Mutations in a minibinder against a Bacillus cereus group-specific protein

The starting design is a 73-residue minibinder that rests its second and third helices against a helical face of the target, a group-specific protein from Bacillus cereus.

Target: MNKSLSDSSNQLLQEIDRKMSIIESMLILRYISGYVPIEEAYEVHQMLLEVFQLLLMLQHESKMASLAKGLSLQLQTIQEAYTRIIR

Starting design: MKKVEKEIEKVEKKIEELKEKGFDERAVRDVENAFEMIKESVEENKEDLSLEEQQLIFLGEFIDFLIEFAERQ

This is the structural model for those sequences.
């Protein structure tokens, strides 16, 4: 009996976690190298947008609104760090 | 008027600017789709809009990035 909210929420969380891990790995690499443009920056921003869309879907699960807000704050922190590197 | 409506207006203007630059149609479509999702969430969830407000700010910053990237090319 995990077919209701639990299954849907788990799929969203798995996808969010997967994408956030990829973004974090790319951020660490760019932090070490210091200043990489450019098409990769575009790819990272596309992935950030996808995660935000997944967070909107997660928020519609009423028991998940607090978790979605927490993850959104974490994502905003990642975005801010990335923006400082590429500016 | 509410903060969220002000942020929606900002994003609308930025999307218009992005379109005027002739930017990649796929990227514009992705931005518009995200914007529509956020607007739908605002209509459905009228009591705590802090997530929607953050997403509108993020989307605006993402559009600013696209415009800057295009201008550097």
């Amino acid at each position: 009996m995990n077919k209701s909210l639990s299954d849907s929420s788990n799929q969203l969380l798995q996808e969010i976690d997967r994408k956030m891990s990829i973004i974090e790995s790319m951020l660490i690499l760019r932090y070490i190298s210091g200043y990489v443009p450019i098409e990769e920056a575009y790819e990272v921003h596309q992935m950030l947008l996808e995660v935000f869309q997944l967070l909107l879907m997660l928020q519609h699960e009423s028991k998940m609104a607090s978790l979605a807000k927490g993850l959104s704050l974490q994502l905003q922190t990642i975005q801010e760090a990335y923006t400082r590197i590429i500016r | 008027m509410k903060k969220v409506e002000k942020e929606i207006e900002k994003v609308e203007k930025k999307i218009e600017e992005l379109k005027e630059k002739g930017f990649d149609e796929r990227a514009v479509r992705d931005v518009e789709n995200a914007f529509e999702m956020i607007k739908e969430s605002v209509e459905e969830n009228k009591e705590d809009l802090s997530l929607e407000e953050q997403q509108l700010i993020f989307l605006g910053e993402f559009i600013d990035f696209l415009i800057e990237f295009a201008e550097r090319q």

Binder helix 2 runs past target Tyr42, Leu49, Leu56 and His60. Helix 3 sets Phe58, Phe62, Phe65 and Phe69 along a surface that includes target Phe52, His45 and Ile38. All structures and binding effects here are computed and would need testing by experiment. Every mutation is made in the binder, on the best design so far, called the template.

Trial 1. D24E leaves predicted binding essentially unchanged. This loop residue only grazes target Tyr42, and lengthening the acid by a methylene brings no closer contact. The starting design remains the template.

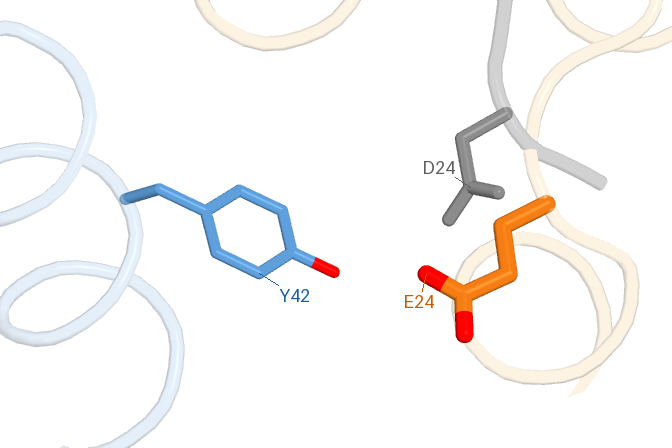
D24E beside target Tyr42, with the old side chain gray, the new one orange and target residues blue. These views use one predicted model apiece and draw its polar contacts as dashes; the text follows the consensus of the predictions, so the two can differ.

Trial 2. A27T+D48E is level with the template by the score. In the binder's loop, Glu48 forms a salt bridge with target Lys69, which Asp48 only brushed, while Thr27 in helix 2 loosens the contact Ala27 had with target Tyr42. The effects may cancel or both be small, and neither mutation is kept.

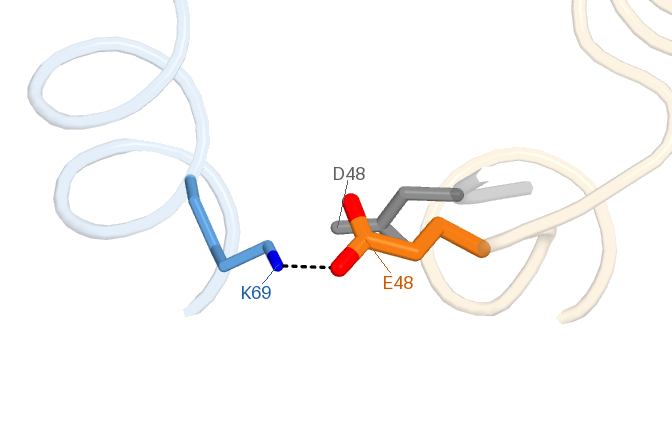
D48E with target Lys69.

Trial 3. L51V+Q54E makes no clear difference to predicted binding. The binder settles differently, with Val51 against target Lys69 where Leu51 met target Gln59. Binder Gln54 skimmed target Ser72, Leu73 and Gln76, and Glu54 skims only Leu73. The template stands.

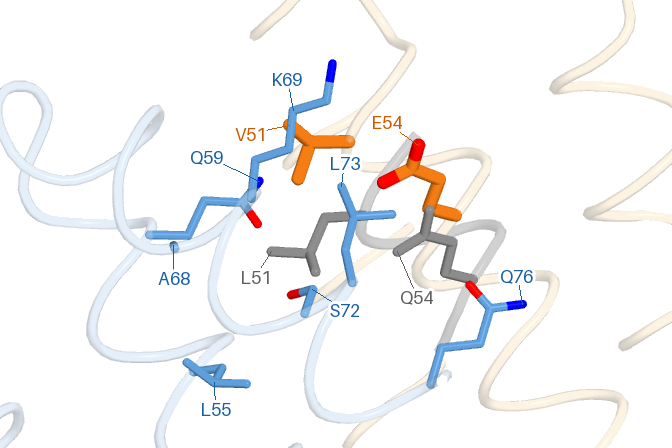
L51V+Q54E among target Gln59, Lys69, Ser72, Leu73 and Gln76.

Trial 4. N45H is neither a better nor a poorer predicted binder. Loop residue Asn45 lay lightly against target Gln59, whereas the new imidazole rests on target His60. This added contact appears to be worth little and is not retained.

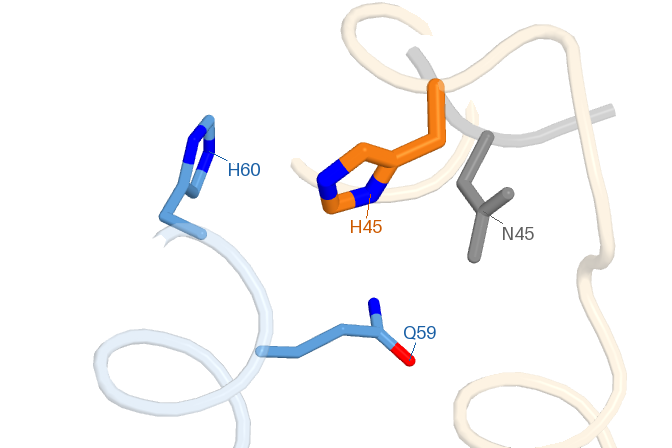
N45H near target Gln59 and His60.

Trial 5. E52N+Q54F is predicted to bind about as well as the template. On helix 3, Asn52 gives up the hydrogen bond from Glu52 to target Gln59, while Phe54 covers target Ser72 and Gln76 more closely than Gln54 did, and the binder moves somewhat. These polar neighbors may offer an aromatic ring little reward. The pair is set aside.

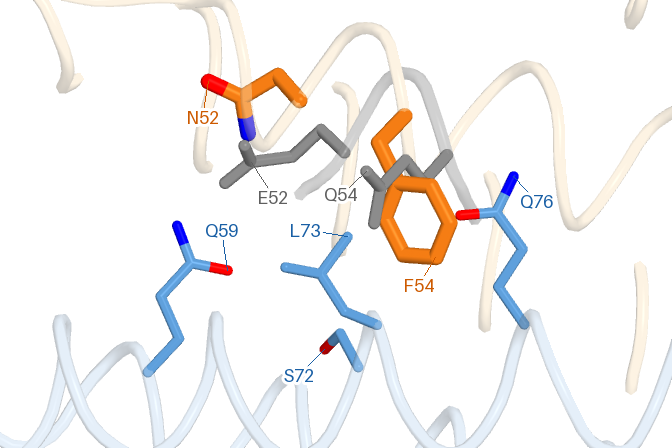
E52N+Q54F with target Gln59, Ser72, Leu73 and Gln76.

Trial 6. S41D+E52G is predicted to weaken binding and is dropped. The variant cannot be placed reliably, so its contacts are unknown. In the template, Ser41 of helix 2 sits near target Leu56, Gln59 and His60, and Glu52 hydrogen-bonds to target Gln59. Since that bond was lost without net cost in trial 5, likelier explanations are a charge beside the leucine or a glycine destabilizing helix 3.

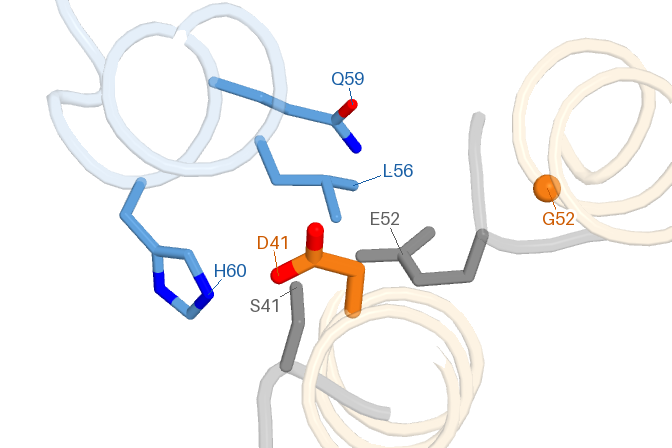
S41D+E52G with target Leu56, Gln59 and His60.

Trial 7. D48M+F69H scores much like the template, which is retained. Binder Met48 makes no lasting contact where Asp48 made faint ones with target Gln59 and Lys69. Although the binder repositions, His69 leans on target Ile38 as Phe69 did, suggesting that this end of helix 3 accepts a more polar ring.

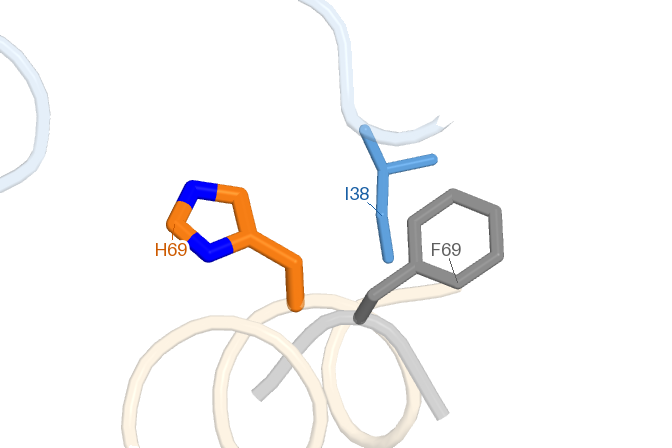
F69H at target Ile38, with the old binder superimposed on the new pose.

Trial 8. F62P+E68D has a neutral effect on predicted binding. Binder Phe62 lay against target His45, and in an altered placement Pro62 touches His45, Leu49 and Gln79. Asp68 loses the slight contact Glu68 had with target Arg87. Proline usually disrupts a helix, so the tolerance is surprising, but the pair is not adopted.

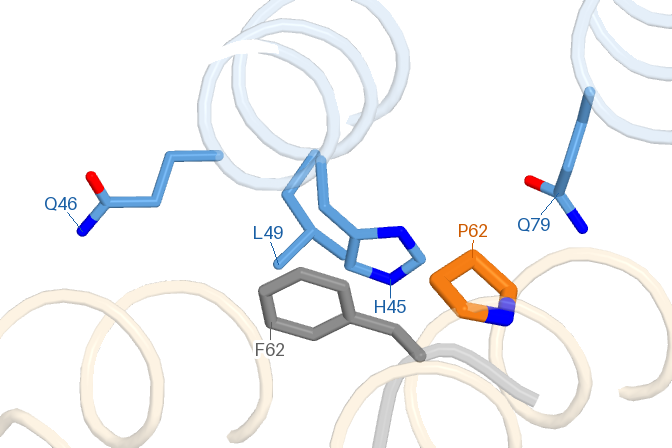
F62P with target His45, Gln46, Leu49 and Gln79.

Trial 9. E44H+Q55I is a far better predicted binder and becomes the template. On helix 3, Gln55 lay against target Phe52 and Leu56 and hydrogen-bonded to the Phe52 backbone; Ile55 keeps the packing without that bond. On helix 2, His44 rests against target His60, replacing a hydrogen bond from Glu44. Binder Met37, Gln54 and Phe58 also gain contacts with target Met57, Phe52 and His45, respectively. A hydrocarbon side chain plausibly suits the Phe52 and Leu56 patch better than an amide, which is costly to strip of water, though neither mutation is tested alone.

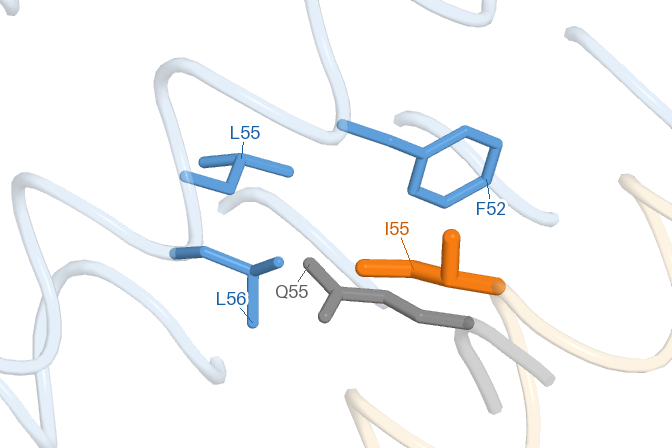
Q55I with target Phe52, Leu55 and Leu56.

Trial 10. L51N+F58R is markedly inferior by the score and is discarded. In the template, Leu51 contacts target Leu55, Leu56 and Gln59, and Phe58 nestles among target His45, Leu48, Leu49, Phe52 and Gln79. No dependable complex emerges for the variant. An amide and a charge probably both fit badly on these largely nonpolar surfaces, but their shares of the loss are unknown.

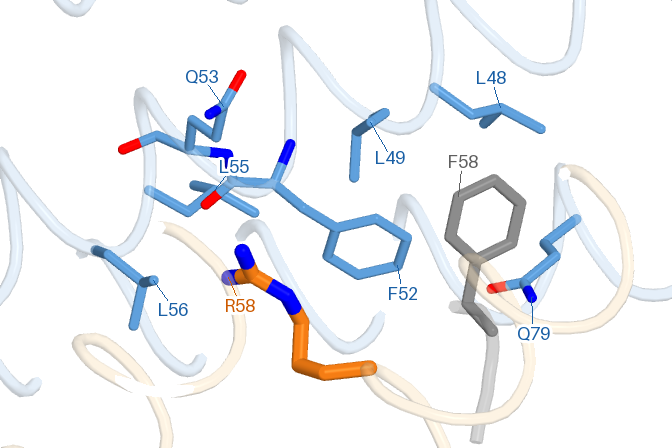
F58R near target Leu48, Leu49, Phe52 and Gln79, with the variant superimposed on the earlier design's pose.

Trial 11. With S50A, predicted binding holds steady. In this template, Ser50 of helix 3 is only just within reach of target Lys69, and Ala50 has no consistent partner. The hydroxyl seems dispensable, but removing it gains nothing, so serine stays.

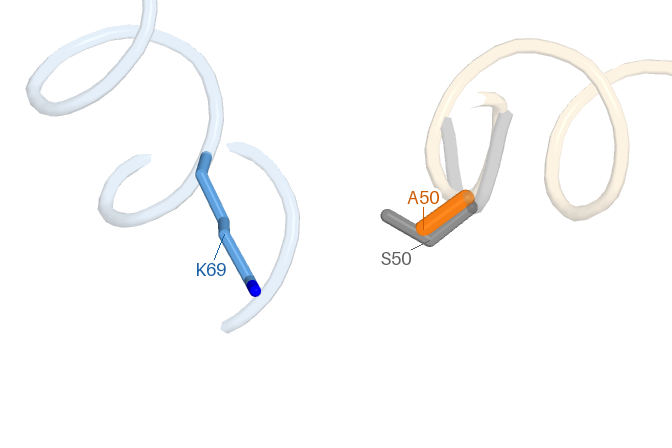
S50A beside target Lys69.

Trial 12. I55F+F69L is predicted to strengthen binding, and both mutations enter the template. Binder Phe55 retains the contacts of Ile55 with target Phe52 and Leu56 and extends to Leu49 and Gln53. Binder Leu69 takes over from Phe69 against target Ile38, and Ser41 closes onto target Leu56. Fuller coverage of the hydrophobic patch by the larger ring is a reasonable explanation, although the pairing prevents assigning credit.

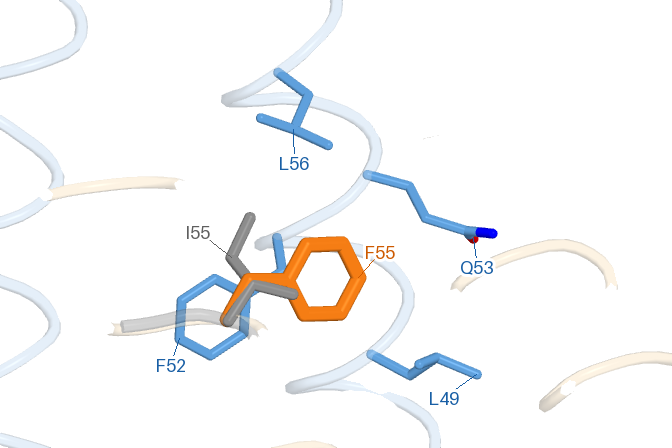
I55F among target Leu49, Phe52, Gln53 and Leu56.

Trial 13. F58N+F62R is a much poorer predicted binder, and the template is kept. Binder Phe58 had filled the space by target His45, Leu48, Leu49 and Phe52, while Phe62 spanned target Tyr42, His45, Gln46 and Leu49. With both rings gone, the binder finds no reliable placement. Lost nonpolar packing at position 58 would echo trial 10, though Arg62 may contribute.

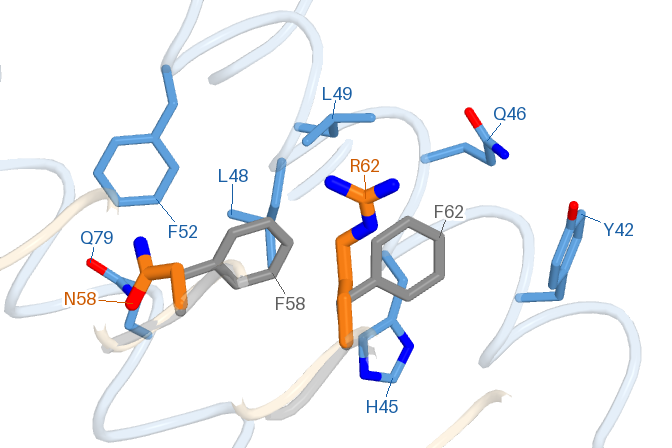
F58N+F62R near target Tyr42, His45, Leu49 and Phe52, with the variant overlaid on the earlier design's pose.

Trial 14. D48E, now alone, does not appreciably alter predicted binding and is not kept. Here binder Asp48 already forms a salt bridge with target Lys69, and Glu48 makes only a glancing contact. This reverses the contact change of trial 2 with the same neutral result, implying that the bridge contributes little.

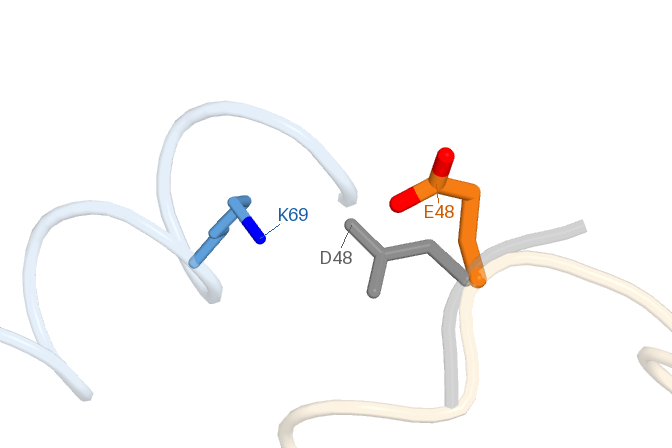
D48E next to target Lys69.

Trial 15. F62H is superior by the score and is carried into the template. Binder Phe62 touched target Tyr42, His45, Gln46 and Leu49, whereas His62 concentrates on His45, both resting against it and hydrogen-bonding to it. Binder Leu69 additionally reaches target Tyr42. The single mutation accounts for the gain, probably because an imidazole preserves ring packing while giving the target histidine a polar partner.

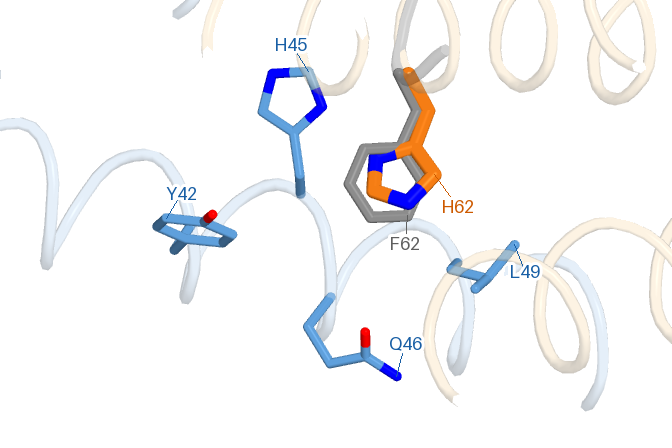
F62H with target Tyr42, His45, Gln46 and Leu49.

Trial 16. N45T+F58T is predicted to weaken binding greatly and is not adopted. Binder Thr58 keeps the contact with target Phe52 and makes a backbone hydrogen bond with target Gln79, but loses His45, Leu48 and Leu49. Binder Leu51 also separates from target Phe52 and Leu55, and Glu61 nears the like-charged target Glu80. Loop residue Thr45 remains marginal near target Gln59, as Asn45 was, so the missing ring is the likelier cause.

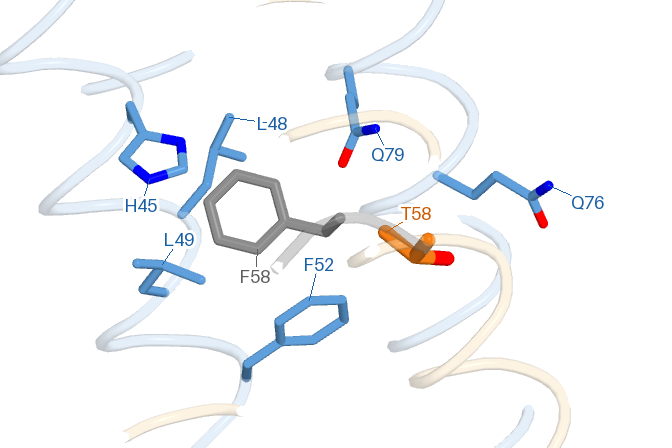
F58T among target His45, Leu48, Leu49, Phe52 and Gln79.

The best design is the template from trial 15, which differs from the start by E44H+Q55F+F62H+F69L. It is a far better predicted binder, with a confidently modelled interface.

Final design: MKKVEKEIEKVEKKIEELKEKGFDERAVRDVENAFEMIKESVEHNKEDLSLEEQFLIFLGEHIDFLIELAERQ

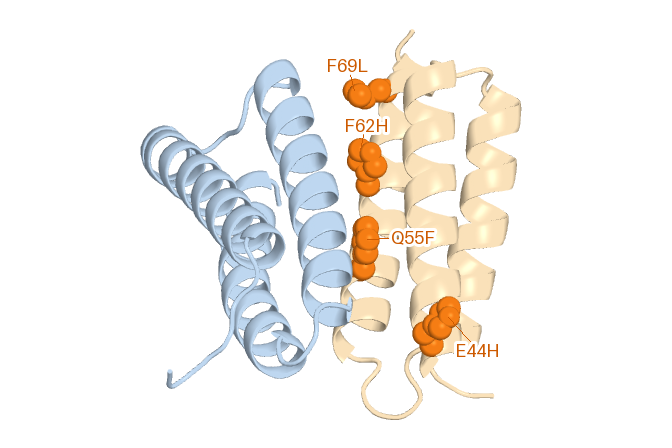
The final complex, with the target pale blue, the binder pale orange and side chains that differ from the start as orange spheres.

The predictions favor a binder that covers target Leu48, Leu49, Phe52, Leu55 and Leu56 with nonpolar side chains from helix 3. Phenylalanines at binder positions 55 and 58 form the center, flanked by Leu51 and by Met37 of helix 2. Against target His45, histidine at position 62 is preferred to phenylalanine. Farther along, binder Phe65, never varied, and Leu69 cover target Ile38 and Tyr42, with position 69 appearing to accept several side chains. His44 accompanies the large gain, but its own contribution is unresolved.

The predictions chiefly disfavor polar or charged replacements for binder Phe58: all three variants carrying one fare far worse, albeit each with a second mutation. Asn51, Arg62 and the Asp41 and Gly52 pair also appear only in poorer predicted binders. Adjusting loop contacts or the salt bridge to target Lys69 brings no computed benefit.